The starting design was a 114-residue nanobody modelled against a helical, largely acidic surface of isochorismate-pyruvate lyase from Ruminiclostridium. All structures and changes in binding described here were computed, not measured.

Target sequence: MKEELEAVRAEIDNIDNIIVDSLVKRINCVLKVVKYKTSEEDVIGCDRVKIVLDKVRNKAIEAGGHEEMIVEIYKQIIDVLTDMQLEILRSRNE

Starting nanobody: QVQLVESGGGLVQAEGSLRLSCLVSGDLFSDSWLGWYRQAPGKQREFVARISSTGRTAYADSVRGRFTISKDNSKKTLYLQMGSLQPEDTAVYYCRLFHGDGYWGQGTQVTVSS

A model of the two together, with the target as the first chain:
């Protein structure tokens, strides 16, 4: 029982390595994209956000489900990275 | 279509408080970034505060610590609690919903007397 729990926790730790590596890569890509944005409307990008959320929903379905939870998580990822971009935009325009 | 209606403006003495409200019609409120902007006479419209679709907040340096942005999804209402008001805060305050090019309210006047 306790050994089975520790084994699952170790598996989660391994998965977290992949998640963190991928998020760092995503953040670095967003840092490149923000260089092409000139307005708050460009950064917030409501139409683009809808496209991304639709894509991740479909990816979750293909990977085995949990699509509602995945979309919720991605909304947070997008909001954090949008906030980062808005601060970069504001500092550039000062 | 989406409409934004500000209220709660008025005349207040320096160091006073006001709470602005912005009622948003339509289904976009809960999933949209929202913000407050202001325009003083003869000046450009400037950012005051924003709240993200997930509740993260940000403020202009000039209002940080004095103003608080919040929202109530069930009432589809955005708020700006303004404290320690100074004459420099005198402006027309606009709420904004970010969708496409964005939606703006018509504004509410805030006048702070010395």
């Amino acid at each position: 029982m306790k050994e089975e729990l520790e084994a699952v926790r170790a598996e989660i730790d391994n998965i977290d390595n992949i998640i963190v590596d991928s998020l760092v890569k995503r953040i670095n890509c967003v840092l490149k994209v923000v260089k092409y944005k000139t307005s708050e409307e460009d950064v917030i990008g409501c139409d683009r956000v809808k496209i991304v959320l639709d894509k991740v929903r479909n990816k979750a379905i293909e990977a085995g489900g949990h699509e509602e939870m995945i979309v919720e998580i991605y909304k947070q990822i997008i909001d954090v990275l949008t906030d980062m971009q808005l601060e970069i935009l504001r500092s550039r325009n000062e | 279509q989406v409409q934004l209606v500000e209220s709660g403006g008025g005349l207040v003495q320096a160091e006073g408080s006001l709470r602005l409200s912005c009622l948003v019609s339509g289904d976009l409120f809960s999933d949209s970034w929202l913000g407050w902007y202001r325009q003083a006479p003869g000046k450009q419209r400037e950012f005051v505060a924003r709240i993200s679709s997930t509740g993260r907040t940000a403020y202009a340096d000039s209002v940080r610590g004095r103003f608080t942005i919040s929202k109530d999804n069930s009432k589809k209402t955005l708020y700006l609690q303004m404290g320690s008001l100074q004459p420099e805060d005198t402006a027309v305050y606009y709420c904004r919903l970010f969708h496409g090019d964005g939606y703006w309210g018509q504004g509410t006047q805030v006048t702070v007397s010395s």

Residues are numbered sequentially along each chain, not by an antibody scheme. In CDR1, Trp33 lay against the target's Ile44, Asp79, Thr82, Asp83 and Leu86. In CDR2, Ser52, Ser53 and Thr54 hydrogen-bonded to target Asp79, while Arg50 formed salt bridges with target Asp83 and Glu87, and Arg56 with Asp83. In CDR3, Arg96 paired with target Glu40 and Glu41, and Phe98 rested on target Ile44. From the framework, Tyr37 hydrogen-bonded to target Glu40 and Phe47 leaned on target Arg90. This design was the first baseline.

## Design 1

Ser52→Asp/Asp101→Tyr was predicted to weaken binding greatly. Ser52 had hydrogen-bonded to target Asp79, whereas Asp101 in CDR3 had only grazed target Glu41. The variant could not be placed reliably, so its contacts were unknown. An aspartate facing Asp79 would probably be repelled, although the effects of the two edits could not be separated.

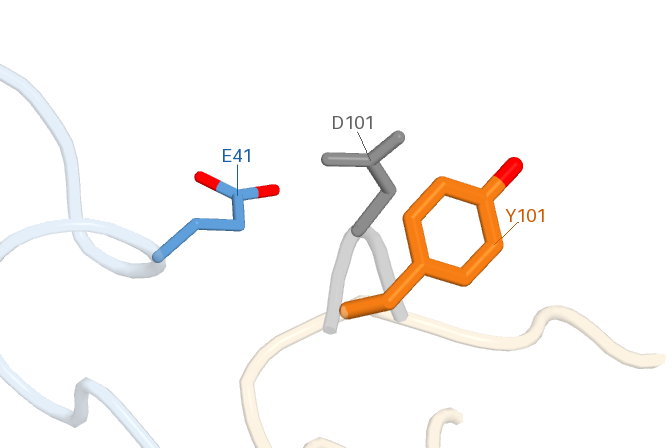
Asp101→Tyr near target Glu41, with the variant laid onto the baseline's pose, the old side chain in gray, the new in orange and the target's residues in blue. Dashes in these pictures mark polar contacts in a single prediction; the description keeps to bonds found in a majority of the models.

## Design 2

His99→Tyr left predicted binding about the same. This CDR3 histidine made only marginal contact with target Cys46, and so did the tyrosine. The larger ring apparently found nothing more to hold, and the edit was not kept.

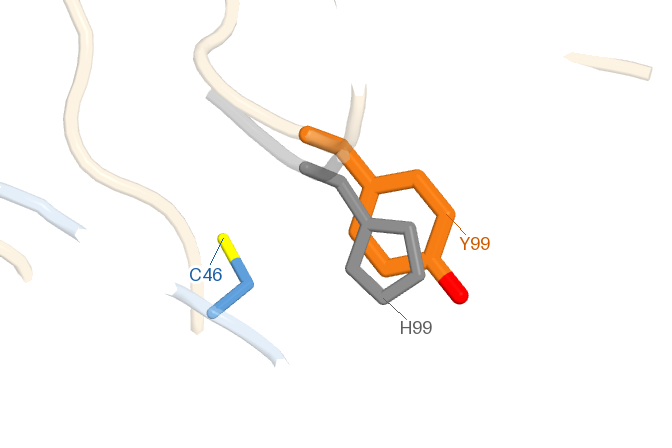
His99→Tyr beside target Cys46.

## Design 3

Trp33→Tyr was predicted to impair binding. The tryptophan had spanned the target from Ile44 to the stretch between Asp79 and Leu86, and no dependable pose emerged with tyrosine. Although tyrosine is also aromatic, its single ring may cover too little of a patch that suits the broad indole. Trp33 stayed.

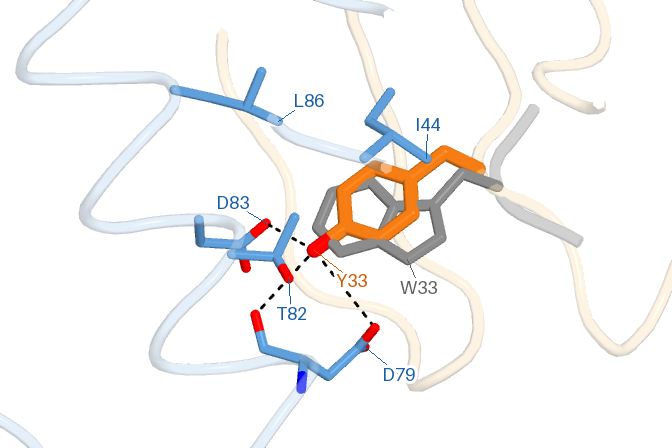
Trp33→Tyr among target Ile44, Asp79, Thr82, Asp83 and Leu86.

## Design 4

Thr54→Met/Gly100→Lys was predicted to strengthen binding. In CDR2, methionine gave up the hydrogen bonds that Thr54 had made to target Asp79, but still lay along target Lys75, Gln76 and Asp79. In CDR3, Gly100 had scarcely reached target Glu41, whereas the long, positive lysine formed a salt bridge with target Asp47. The binder's Arg56 also moved its salt bridge from target Asp83 to Asp79, while still resting against Asp83.

The added charge pair was a plausible source of the gain, but neither edit was tested alone. Both were carried forward in the new baseline.

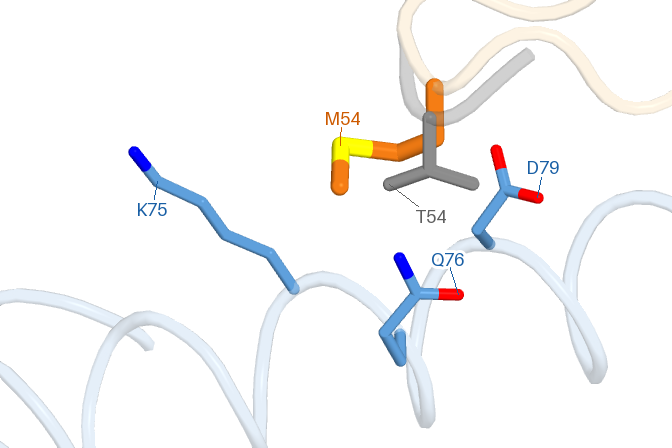
Thr54→Met against target Lys75, Gln76 and Asp79.

## Design 5

With Ala58→Leu, the nanobody was predicted to bind far more weakly. The small CDR2 alanine had just brushed target Asp83 and Glu87, and the variant had no trustworthy pose. Leucine may have crowded these acids where they paired with the binder's Arg50, since a light contact does not always mean spare room. The edit was dropped.

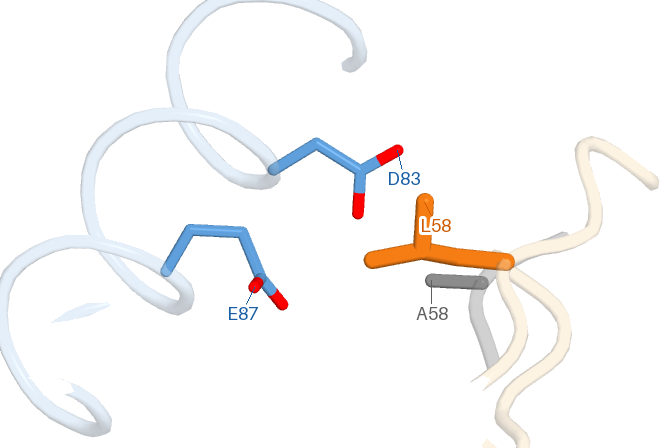
Ala58→Leu near target Asp83 and Glu87.

## Design 6

Trp33→Lys was predicted to impair binding severely. Lysine formed salt bridges with target Asp79 and Asp83, hydrogen-bonded to the Asp79 backbone and still touched Thr82 and Leu86. The binder's Arg56 even regained its bridge to target Asp83. However, position 33 no longer reached target Ile44, and the binder's Met54 lost its packing against Asp79.

The new charge pairs apparently could not replace the indole's broad surface, perhaps because burying charges means stripping away their water. The baseline was unchanged.

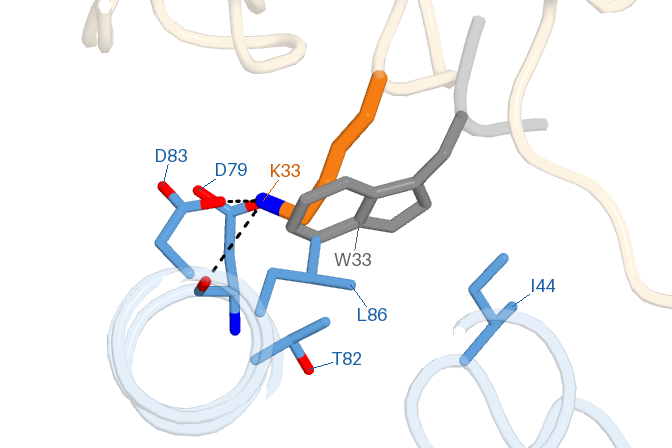
Trp33→Lys among target Ile44, Asp79, Thr82, Asp83 and Leu86.

## Design 7

Arg56→Glu/Gly102→Arg was predicted to weaken binding sharply. Arg56 had bridged to target Asp79 and lain against Asp83, while Gly102 in CDR3 had sat at the fringe of target Glu41. The new contacts could not be modelled with confidence. Reversing a charge beside the target's aspartates was a likely cause, though the bulk added at position 102 may also have mattered. Neither edit was kept.

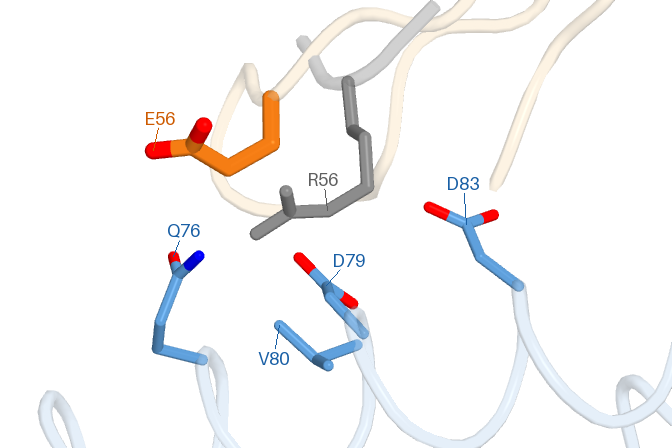
Arg56→Glu with target Gln76, Asp79, Val80 and Asp83.

## Design 8

The design carrying Arg50→Tyr/Arg96→Gln was predicted to bind much more weakly. Arg50 had paired with target Asp83 and Glu87, and Arg96 with target Glu40 and Glu41. No reliable pose was found, but neutral side chains cannot form those salt bridges, so the nanobody probably lost attraction to both acidic patches at once. Both arginines were retained.

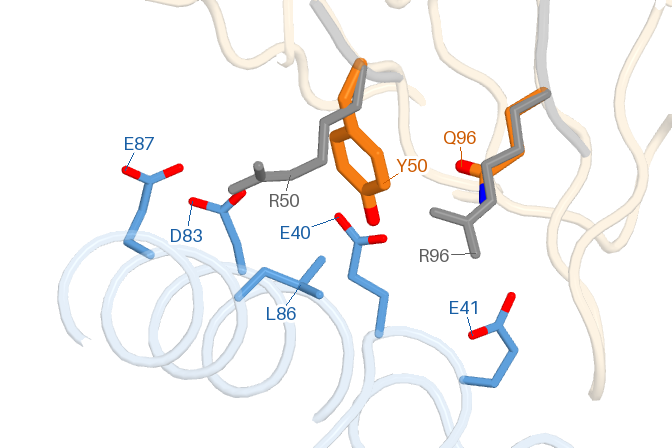
Arg50→Tyr/Arg96→Gln laid onto the baseline's pose, with target Glu40, Glu41, Asp83, Leu86 and Glu87.

## Design 9

Tyr59→Trp made no appreciable difference to predicted binding. Either ring at this CDR2 position only skimmed target Arg90, suggesting a site too peripheral for extra aromatic surface to help. The baseline kept its tyrosine.

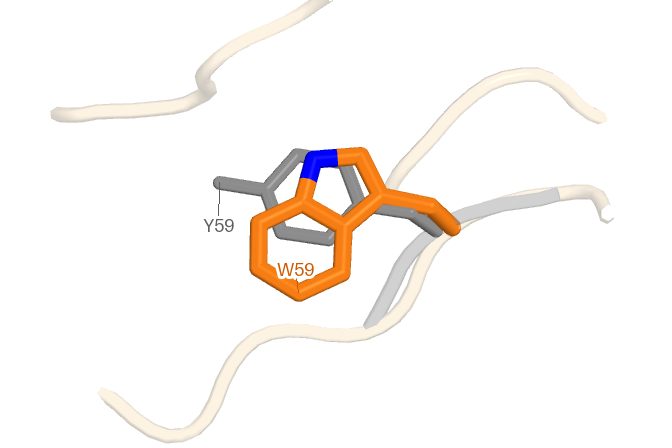
Tyr59→Trp, with no target residue close enough to be drawn.

## Design 10

Arg56→Lys/Arg96→Trp was predicted to impair binding heavily. Arg56 had paired with target Asp79 and Arg96 with target Glu40 and Glu41, but the variant's placement was uncertain. Lysine keeps the charge with less reach and fewer hydrogen-bond donors, while tryptophan offers the glutamates only uncharged bulk. Either edit could have contributed, and both were discarded.

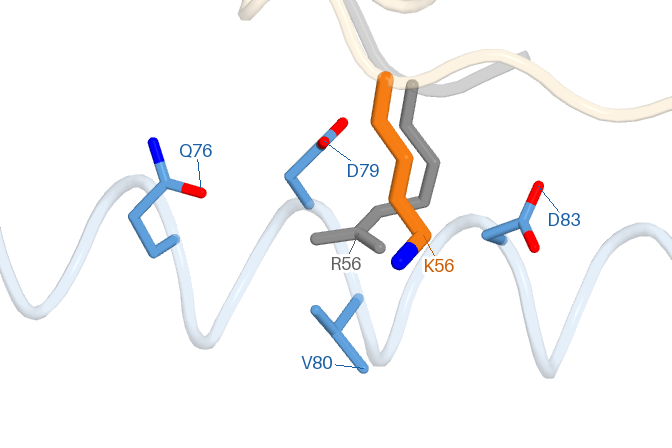
Arg56→Lys with target Gln76, Asp79, Val80 and Asp83.

## Design 11

Arg50→Leu/Tyr59→Arg was predicted to weaken binding. Leu50 lost the salt bridges to target Asp83 and Glu87 and made only glancing contact with Leu86 and Arg90. The binder's Arg59 found no steady partner, and its Arg56 stopped packing against target Asp83.

Arg50 had sat near the like charge of target Arg90, but any relief from removing it seemed outweighed by the lost bridges or by the edit at position 59. The baseline stood.

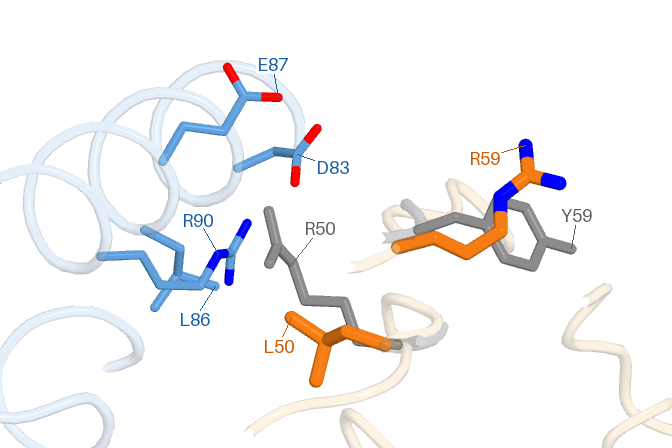
Arg50→Leu/Tyr59→Arg near target Asp83, Leu86, Glu87 and Arg90.

## Design 12

With Arg56→Leu, the nanobody was predicted to bind more weakly. Leucine settled against target Val80 and Asp83, but the salt bridge to Asp79 was gone. Made alone, this edit suggested that nonpolar contact was worth less here than arginine's charge pairing. It was not carried forward.

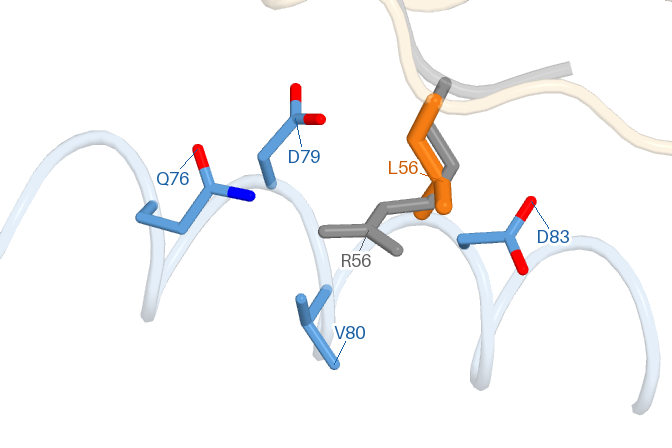
Arg56→Leu with target Gln76, Asp79, Val80 and Asp83.

## Design 13

Ser53→Glu was predicted to leave binding essentially unchanged. In this baseline, Ser53 made only faint contact with target Asp79, as did the glutamate. An acid near an acid might be expected to hurt, but this one could perhaps turn toward solvent. Serine remained.

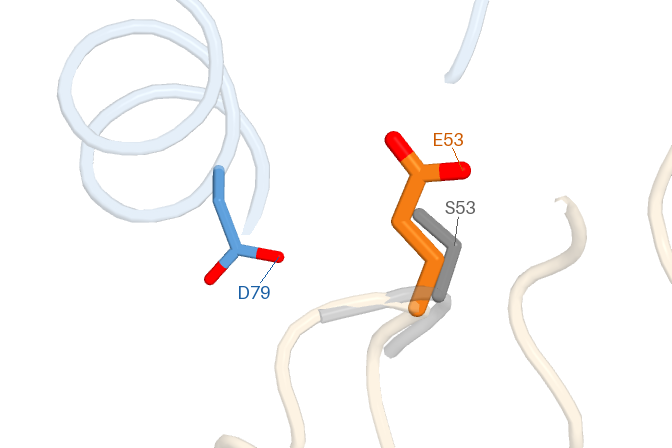
Ser53→Glu beside target Asp79.

## Design 14

Phe98→Val was predicted to improve binding greatly. Phenylalanine had rested on target Glu40 and Ile44, and valine kept those contacts while adding Glu41. Elsewhere in CDR3, His99 now packed against target Cys46, and the backbone of Gly102 hydrogen-bonded to target Glu41.

The smaller, branched side chain probably let the loop settle closer, so that its neighbours shared in the gain. This design became the baseline.

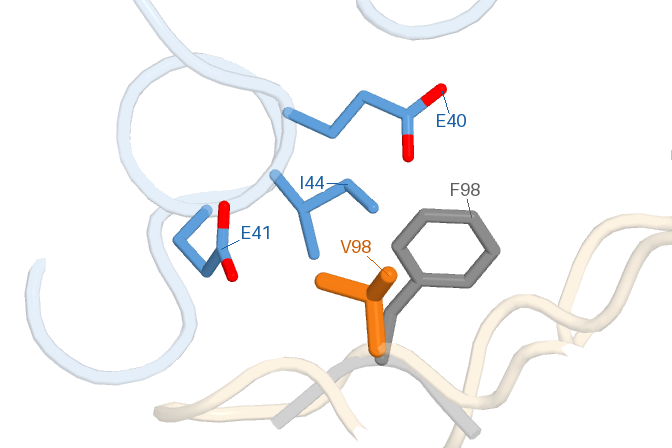
Phe98→Val against target Glu40, Glu41 and Ile44.

## Design 15

Trp33→Arg/Arg56→Lys was predicted to weaken binding drastically. Trp33 had covered the target patch between Ile44 and Leu86, while Arg56 had engaged target Asp79 and Asp83 and, in this baseline, hydrogen-bonded to Gln76. The variant gave no credible pose. As in design 6, positive charge may have been a poor substitute for the indole, although the shorter lysine could share the blame. Both edits were dropped.

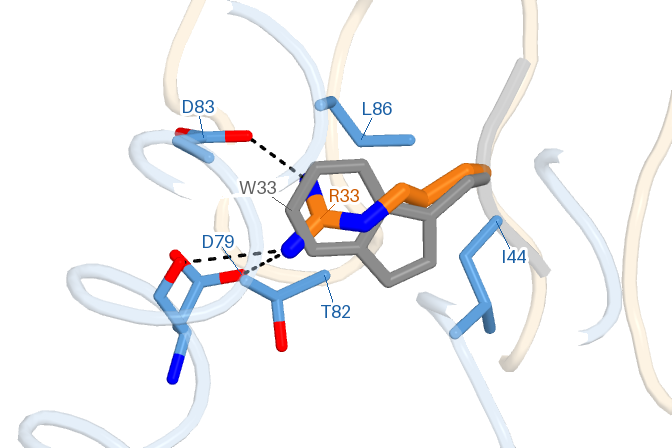
Trp33→Arg among target Ile44, Asp79, Thr82, Asp83 and Leu86.

## Design 16

After Ser52→Ala, the nanobody was predicted to bind far more weakly. Without its hydroxyl, position 52 lost the hydrogen bond to target Asp79 and hardly met that residue. The binder's Arg56 also lost its salt bridge to Asp79, and its Val98 drew away from target Glu40. The small serine thus seemed to hold a wider network in place, and the baseline kept it.

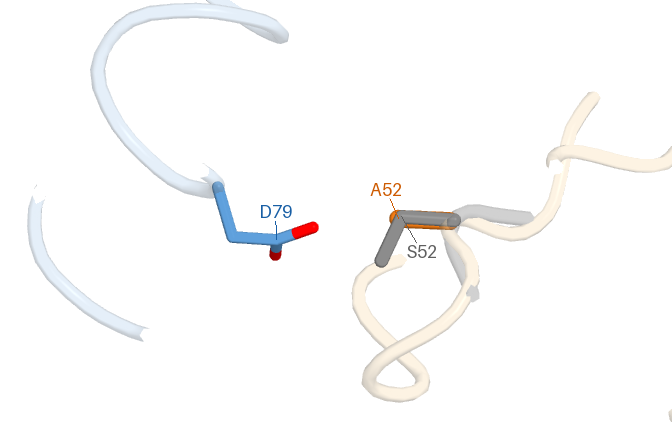
Ser52→Ala beside target Asp79.

## The final design and what the target wants

The best design overall was design 14, which carried Thr54→Met/Phe98→Val/Gly100→Lys and was predicted to bind far more tightly than the start. Its interface was modelled with moderate confidence.

Final nanobody: QVQLVESGGGLVQAEGSLRLSCLVSGDLFSDSWLGWYRQAPGKQREFVARISSMGRTAYADSVRGRFTISKDNSKKTLYLQMGSLQPEDTAVYYCRLVHKDGYWGQGTQVTVSS

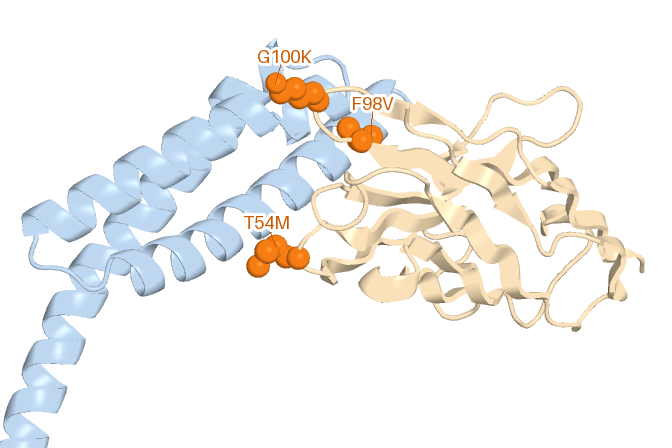
The whole final complex, with the target in pale blue, the binder in pale orange and the side chains from Thr54→Met/Phe98→Val/Gly100→Lys as orange spheres.

The predictions favored a binder that met this target's acids with well-placed positive charges: Arg50 for target Asp83 and Glu87, Arg56 for Asp79, Arg96 for Glu40 and Glu41, and Lys100 for Asp47. Of these, only Arg56 was tested alone. They also favored a broad tryptophan at binder position 33, a small hydrogen-bond donor at 52 and a compact hydrophobic side chain at 98. Methionine suited position 54, at least alongside Lys100, and the framework contacts of Tyr37 and Phe47 persisted but went untested.

The edits at binder positions 53, 59 and 99 made little difference when tried alone. The predictions argued against adding bulk at 58, removing the hydroxyl at 52 or replacing the interface arginines, and against trading Trp33 for a smaller ring or a positive charge, even on so acidic a surface.